Student: One target residue stands out at this site: a tyrosine on a short helix, with several side chains of the binder gathered around it. The target is a DUF3237 domain-containing protein from Deinococcus: MSQPSATPSEHLPQLGSELLFQISLELDYSGVQNIGAIPAGGRTVVPVSGGHFEGPRLRGQVLPGADWVLWRPDGAMLIDVRLALRTDDGATIAVVYTGLAYGKTEGAMTQFRNRQAVPDTDIYIRTAPRFETSDPRYDWLNRVLAVGHGYRNAEASGYRVFEIL
The binder is a 65-residue minibinder, and it starts as: SSPLTKYLGQFPNLEEMKDAAKEMLEDSKAKGDASPKTVDKAIKAVENADNQDDVITLMLVHFFI

Folding the sequences together gives this model.
Amino acid sequence: MSQPSATPSEHLPQLGSELLFQISLELDYSGVQNIGAIPAGGRTVVPVSGGHFEGPRLRGQVLPGADWVLWRPDGAMLIDVRLALRTDDGATIAVVYTGLAYGKTEGAMTQFRNRQAVPDTDIYIRTAPRFETSDPRYDWLNRVLAVGHGYRNAEASGYRVFEIL
Amino acid sequence: SSPLTKYLGQFPNLEEMKDAAKEMLEDSKAKGDASPKTVDKAIKAVENADNQDDVITLMLVHFFI
Repeated sequence: MSQPSATPSEHLPQLGSELLFQISLELDYSGVQNIGAIPAGGRTVVPVSGGHFEGPRLRGQVLPGADWVLWRPDGAMLIDVRLALRTDDGATIAVVYTGLAYGKTEGAMTQFRNRQAVPDTDIYIRTAPRFETSDPRYDWLNRVLAVGHGYRNAEASGYRVFEIL
Repeated sequence: SSPLTKYLGQFPNLEEMKDAAKEMLEDSKAKGDASPKTVDKAIKAVENADNQDDVITLMLVHFFI
């Protein structure tokens, strides 16, 4: 029985990507608002108080915003963030992203109690950021689509955000 | 429901749930999974929670966001 070919479809577009930046958010735990059970699941508003981002073409600080999290009944977490970024050279960039996080293993609690990171292969964390700015130096951000790849491991947590080419 | 929610849901009252949650947060700090400053903010928020649902929500925020 022959193996399937792993040949790319050279006459069709291939998905390309390029790193925009890595980003870490600081949360304001004291400001968390537990909306509670709604028809779609559990609603929590999580304030973002700050953070930082760094990439090849832009870097700076995260300005305050919030994540309007939905804890969906099937165990997924829906991400819905609005915030702004301030670049080191003074631009302000609005960011809106939705996303999905889903843990694939039943052992997540045991891993936390045993001081083990949850491997990337057991966690699916993806976002779809969009950007807005009036600064000419970053105007190109108004015309990109991006994907954020969230990660948590023993050494770090955050998101790597990639432009879709 | 998540495994975290099931674990915390076994505790019969707010104070026992808070004690379990703080133990998990101290373990997270010892492992280096988040900065000590971040963990200390989470501990303070758990200490100030008024009910078990809020403790569970804060723990979900810390570990999954």
The tyrosine is the target's Y29. What holds it at the start?

Tutor: Mostly small side chains. The binder's T38, A42 and A45 on helix 3 lie against Y29, as do V61 and H62 on helix 4. Nearby, D54 and T57 hydrogen-bond to the target's N34, L60 meets W71, and I65 sits among L27, V69, W71 and M77. Every structure and every outcome we discuss is a model's computed estimate, not a laboratory measurement, so whether any of these designs really binds is unknown.

Student: Trial 1 is K41→R. K41 is on helix 3 and only grazes the target's Y29. Does a different positive side chain matter there?

Tutor: Predicted binding is reduced, so the starting design stays the reference. The model no longer places the binder with confidence. Charge is kept and arginine is the larger group, so size may play a part, but the contacts don't settle it.

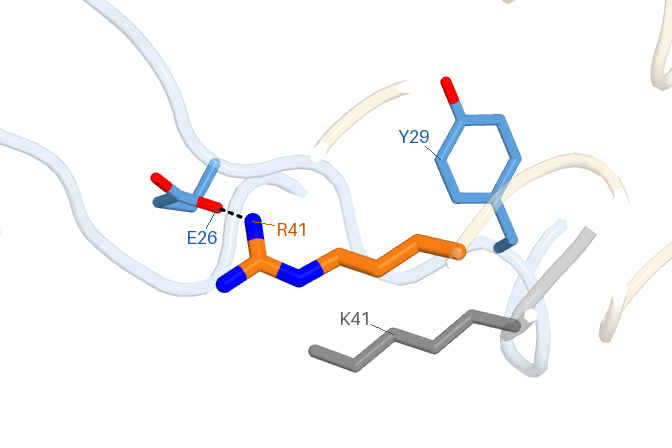
Close-up of K41→R near the target's E26 and Y29, with the old side chain gray, the new one orange and the target's residues blue. Only one of the repeated predictions is pictured each time, with dashes for its possible hydrogen bonds; only those that persist from model to model count as bonds in the text.

Student: Trial 2 is P3→E/A42→V. P3, on helix 1, lightly touches the target's E106 and M109, while A42 rests on Y29. What happens?

Tutor: The pair is superior by the score, and it becomes the reference. V42 still covers Y29, and E3 merely brushes T110. The whole pose shifts: F63 now reaches R113, F64 reaches M109, and the backbone of D33 hydrogen-bonds to R115, while Y7 loses M109. Valine offers Y29 more nonpolar surface than alanine, which may help, but the two changes can't be separated.

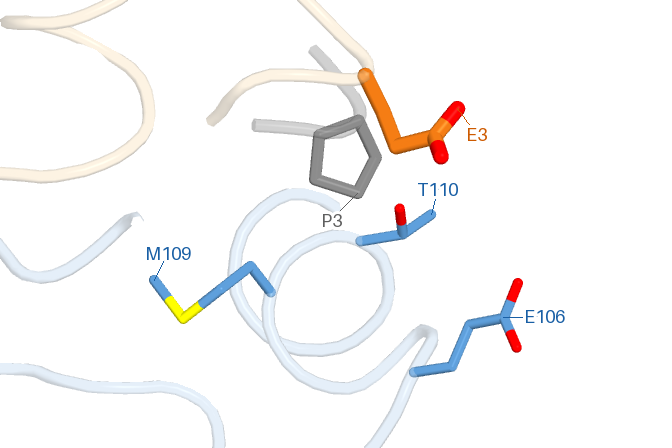
Close-up of P3→E, with the target's E106, M109 and T110.

Student: Trial 3 is D53→S/F63→E, on helix 4. D53 barely meets the target's N34. F63 lies on R113, and its backbone hydrogen-bonds to R152. Could an acid suit that arginine?

Tutor: Predicted binding is far lower, and the reference stands. No reliable placement survives, so there are no new contacts to read. Opposite charges should attract, so charge alone doesn't explain the loss; giving up the aromatic surface of F63 might.

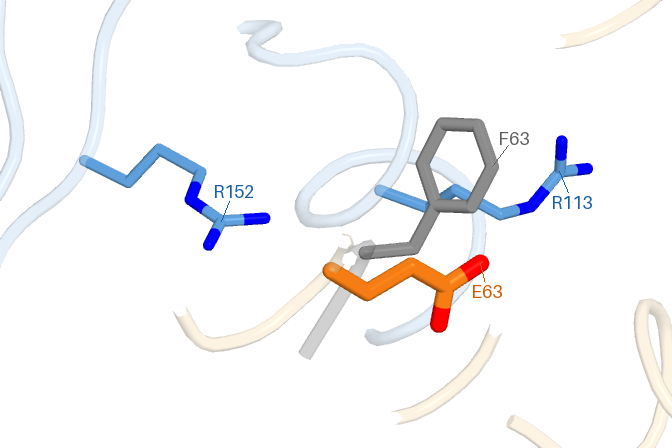
Close-up of F63→E laid onto the earlier design's pose, with the target's R113 and R152.

Student: Trial 4 is A34→Q/A45→W. A34, in a loop, just touches the target's R115, and A45 sits against Y29. Would a big ring cover Y29 better?

Tutor: The variant is far inferior by the score and is dropped. The model loses its confident placement. Tryptophan is much larger than alanine, so crowding at Y29 is a plausible cause, though A34→Q may share the blame.

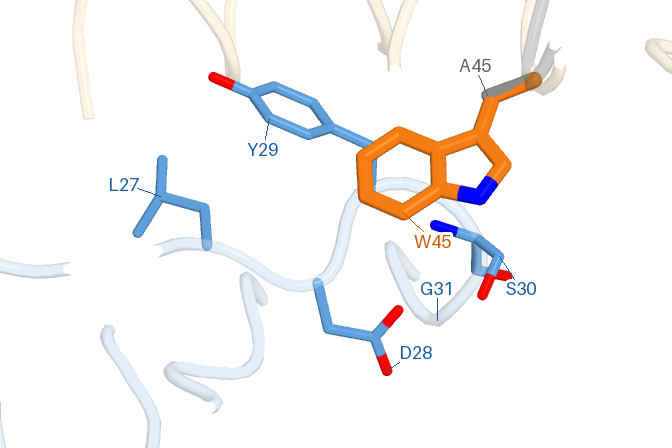
Close-up of A45→W laid onto the earlier design's pose, with the target's L27, D28, Y29, S30 and G31.

Student: Trial 5 is V42→I/L60→N. V42 covers the target's Y29, and L60 packs against W71. One substitution stays nonpolar and the other turns polar. How does that fare?

Tutor: Much worse in the prediction, so the reference is unchanged. The interface is no longer modelled with confidence. Asparagine is a poor partner for the nonpolar face of W71, which probably contributes; the share due to V42→I is unknown.

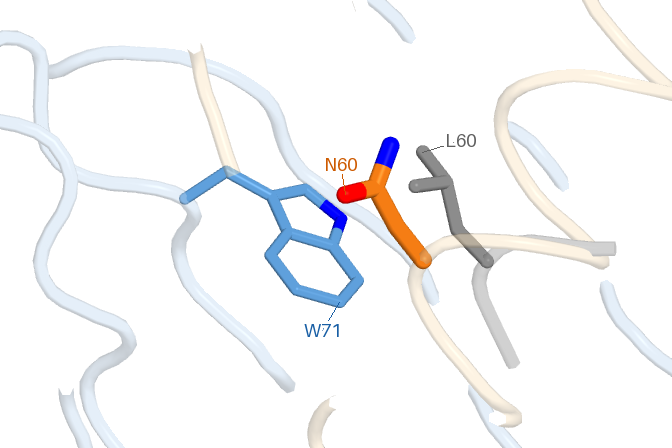
Close-up of L60→N, with the target's W71.

Student: Trial 6 is A45→M/D54→E. A45 again sits on the target's Y29, and D54 hydrogen-bonds to N34. Methionine is flexible, and glutamate keeps the charge. Is that gentle enough?

Tutor: Apparently not: predicted binding is sharply reduced, and the reference holds. Once more the model gives no dependable placement. Both new side chains are longer than the old ones, so lack of room is a reasonable guess, at either position or both.

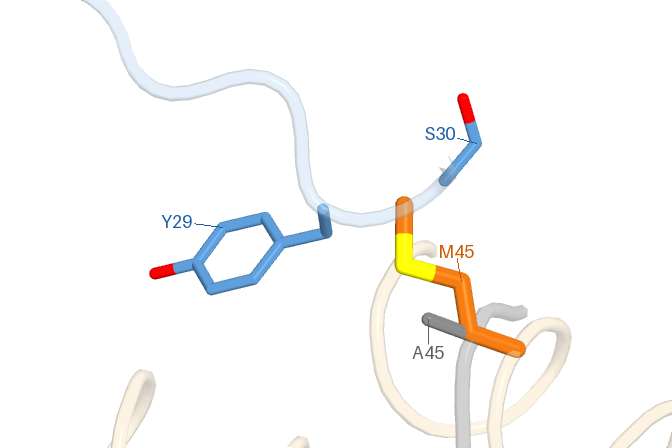
Close-up of A45→M, with the target's Y29 and S30.

Student: Trial 7 is T38→L alone. T38 is on helix 3 and touches the target's Y29. What does swapping a hydroxyl for a larger nonpolar group do?

Tutor: Predicted binding is greatly improved, and L38 enters the reference. It packs on both Y29 and R115. Nearby, S35 gains a backbone-to-backbone hydrogen bond with A154 and a contact with E155, and D33 touches N114 but gives up its bond to R115. As this is a single substitution, the gain belongs to it, likely because leucine buries more nonpolar surface against the tyrosine.

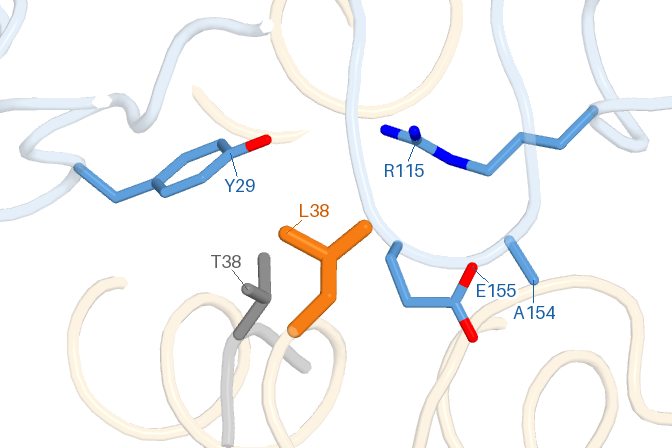
Close-up of T38→L, with the target's Y29, R115, A154 and E155.

Student: Trial 8 is L58→Y, also alone. L58 on helix 4 packs on the target's Y29 and V32. Would another aromatic ring pair well with Y29?

Tutor: By the score it is far inferior, so L58 stays. The confident placement is gone. Tyrosine is bulkier and carries a polar hydroxyl, and beside V32 either trait could be costly.

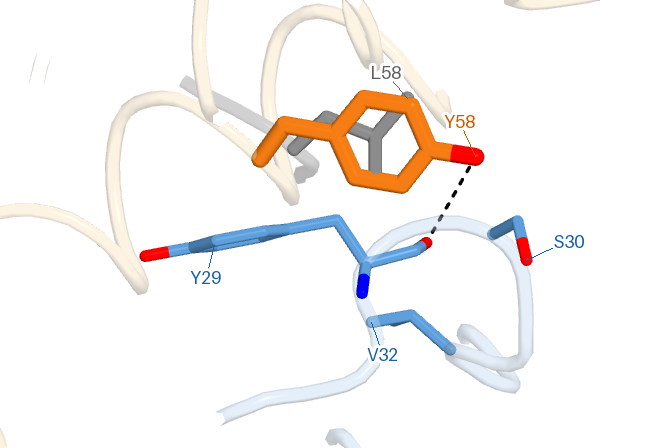
Close-up of L58→Y, with the target's Y29, S30 and V32.

Student: Trial 9 is V61→I/F64→L. V61 touches the target's Y29 and V46; F64 lies against W71, M109 and R113. Both replacements are nonpolar, so is this a safe trade?

Tutor: The prediction says no: binding is much reduced, and the reference remains. I61 actually gains V32 and W71, but L64 keeps only W71. D33 loses N114, L38 loses R115, and K41 loses its hydrogen bond to the backbone of L27. The smaller, non-aromatic L64 probably covers less of the target, though the pair can't be split.

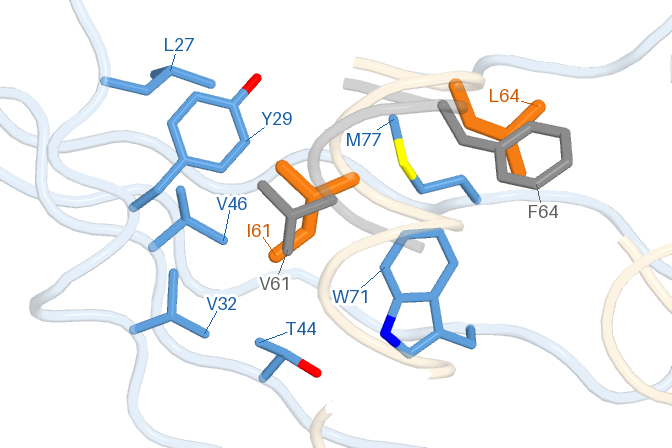
Close-up of V61→I/F64→L, with the target's L27, Y29, V32, T44, V46, W71 and M77.

Student: Trial 10 is D33→L/V42→L. D33, in the loop before helix 3, touches the target's N114, and V42 packs on Y29. Leucine helped at 38; does it help here?

Tutor: Predicted binding drops heavily, and neither substitution is kept. No confident interface remains. Leucine can't offer polar N114 what an aspartate can, which may be part of it; V42→L could matter too.

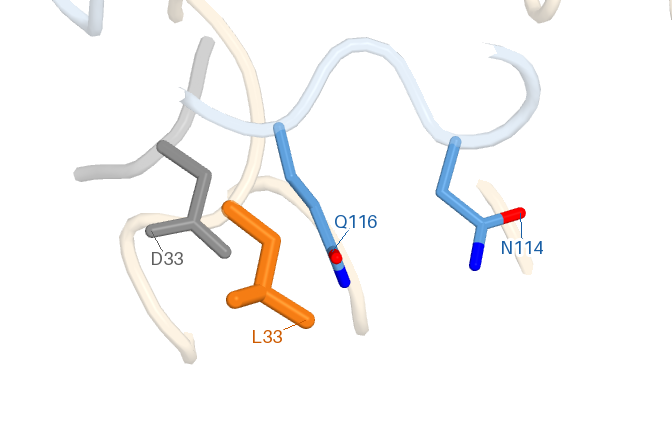
Close-up of D33→L, with the target's N114 and Q116.

Student: Trial 11 is A45→I/F63→P. A45 sits on the target's Y29. F63 packs on R113, and its backbone bonds to R152. What should we expect?

Tutor: A result far inferior by the score; the reference stays. The placement is lost. Proline has no backbone N–H to give and tends to disrupt helices, so it is a likely culprit, but A45→I is untested by itself.

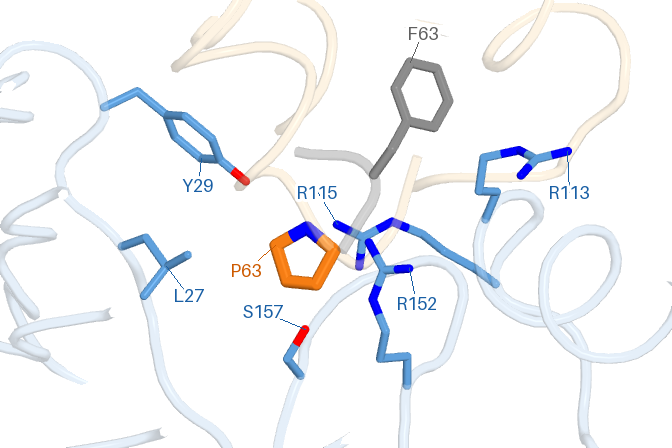
Close-up of F63→P laid onto the earlier design's pose, with the target's L27, Y29, R113, R115, R152 and S157.

Student: Trial 12 is T57→Y/I65→S. T57 hydrogen-bonds to the target's N34 and touches T44. I65 packs on L27, V69, W71 and M77, with a backbone bond to S157. Can the end of the chain turn polar?

Tutor: Not in this pairing: predicted binding falls steeply, and the reference is kept. The model finds no trustworthy pose. Serine is small and polar among nonpolar neighbors, a probable handicap, while the bulk of Y57 could also hurt.

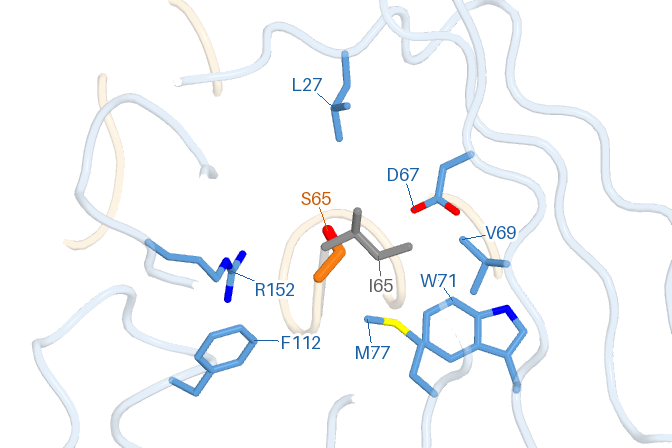
Close-up of I65→S laid onto the earlier design's pose, with the target's L27, D67, V69, W71, M77, F112 and R152.

Student: Trial 13 is H62→F/I65→V. The backbone of H62 bonds to the target's R115 and R152, and I65 fills the same nonpolar patch as before. Does this pair do any better?

Tutor: Yes, predicted binding is improved, and both substitutions join the reference. F62 now packs on R115 and keeps the backbone bond there, though not the one to R152. V65 holds every contact I65 had. An aromatic ring can sit favorably against an arginine, which may explain the gain, but credit can't be divided.

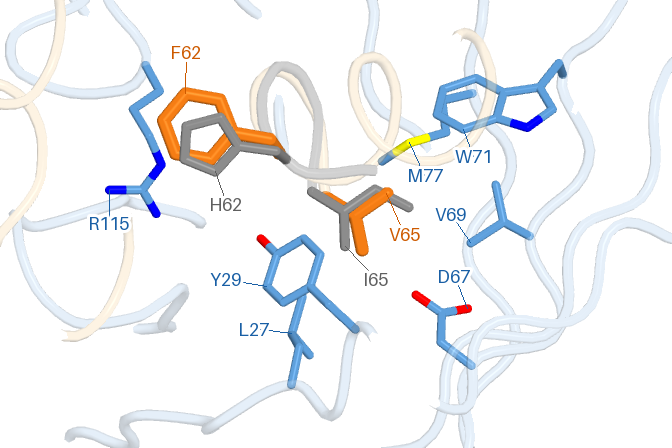
Close-up of H62→F/I65→V, with the target's L27, Y29, D67, V69, W71, M77 and R115.

Student: Trial 14 is F62→L/F63→Y. F62 lies on the target's R115; F63 lies on F112, R113 and R115, with its backbone bonded to R152. One ring goes, and the other gains a hydroxyl. What then?

Tutor: The variant is far inferior by the score, so both phenylalanines stay. Its placement isn't confident. Losing the ring at 62 or adding a polar group at 63 could each be responsible.

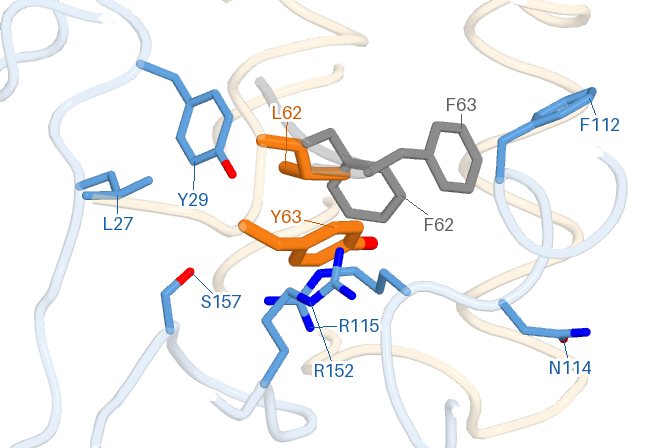
Close-up of F62→L/F63→Y laid onto the earlier design's pose, with the target's L27, Y29, F112, N114, R115, R152 and S157.

Student: Trial 15 is V61→M/F64→W. V61 touches the target's Y29 and V46, and F64 packs on W71. Would larger groups reach further?

Tutor: They do, yet predicted binding is much reduced and the reference stands. W64 adds M77, A101, Y102 and I123. However, M61 swaps Y29 for W71, V65 loses V69 and W71, and K41 loses its bond to the backbone of L27. The added bulk seems to displace good neighbors.

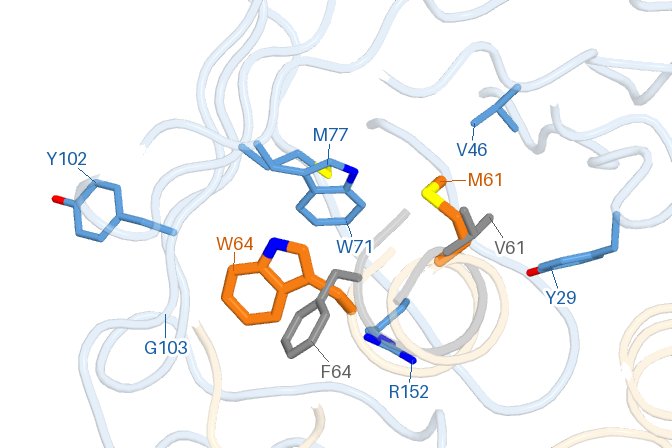
Close-up of V61→M/F64→W, with the target's Y29, V46, W71, M77, Y102, G103 and R152.

Student: Trial 16 is L38→P alone. L38 packs on the target's Y29. How much depends on it?

Tutor: A great deal, by the prediction: binding is far weaker, and L38 remains. P38 only skims Y29 and E155. D33 loses N114, S35 loses its backbone bond with A154, and K41 loses L27. Proline is smaller and rigid, so it probably costs both contact and local shape.

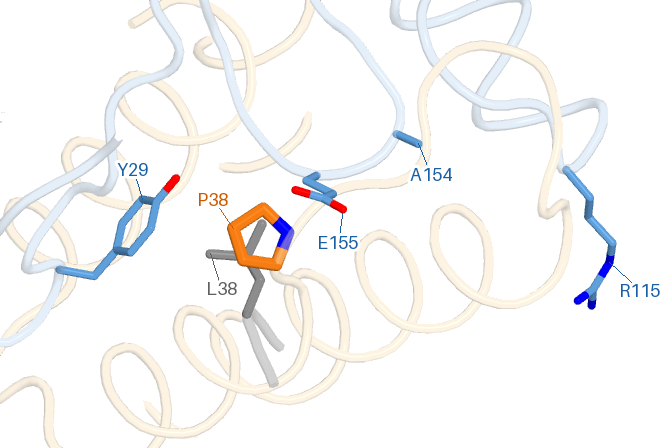
Close-up of L38→P, with the target's Y29, R115, A154 and E155.

Student: Trial 17 is E3→R/L4→W, on helix 1. E3 has no steady contact with the target, and L4 barely meets F112. Does reversing a charge and adding a ring matter here?

Tutor: Predicted binding is essentially unchanged, so the reference is retained. R3 still touches nothing steadily, while W4 packs on R113. That new contact brings no visible benefit, and the contacts don't say why.

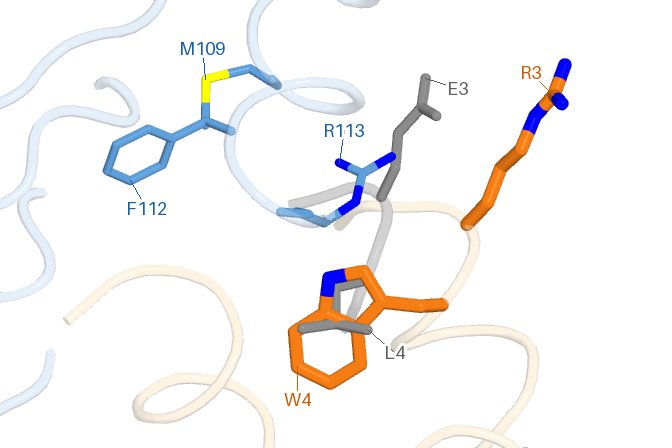
Close-up of E3→R/L4→W, with the target's M109, F112 and R113.

Student: So which design comes out on top?

Tutor: The reference set in trial 13, carrying P3→E, T38→L, A42→V, H62→F and I65→V. It is far superior to the start by the score, with a confidently modelled interface: SSELTKYLGQFPNLEEMKDAAKEMLEDSKAKGDASPKLVDKVIKAVENADNQDDVITLMLVFFFV

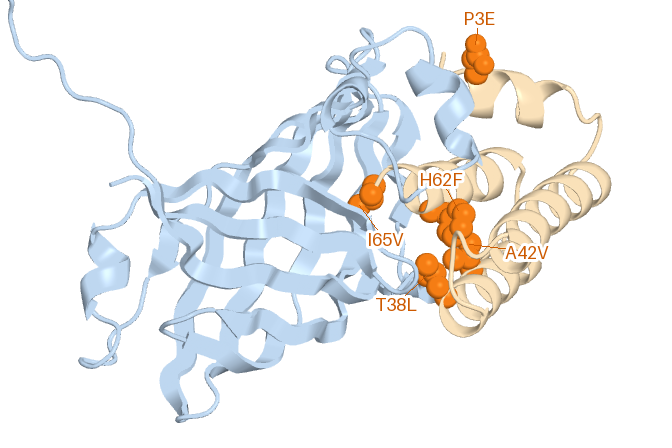
The whole final complex, with the target pale blue, the binder pale orange and the side chains that differ from the start as orange spheres.

Student: What does this target want from a binder, then?

Tutor: The predictions favor a snug nonpolar cover over Y29. L38 is the clearest case, since T38→L and L38→P were each tried alone. L58 also stands on its own evidence against tyrosine. Around them, V42, A45 and V61 do best as they are; larger groups there always came with a second substitution and a heavy loss, so excess bulk is a suspect, not a proven cause.

Next, keep nonpolar side chains at L60, F64 and V65, facing W71 and its neighbors L27, V69 and M77. Polar replacements at 60 and 65 fared badly, though in pairs, and at 64 neither leucine nor tryptophan matched phenylalanine in the pairs tried.

Toward R113 and R115, the predictions favor phenylalanine at 62 and 63, with the backbone there free to bond to R115 and R152. At the polar edge, keep D54 and T57 for N34, D33 for the N114–Q116 stretch, and K41 for the backbone of L27; even K41→R alone lowered the prediction. Helix 1 looks far more tolerant at positions 3 and 4. Above all, avoid proline at 38, be wary of it at 63, and don't take extra contacts as a sign of better predicted binding: W64 gained several and still lost.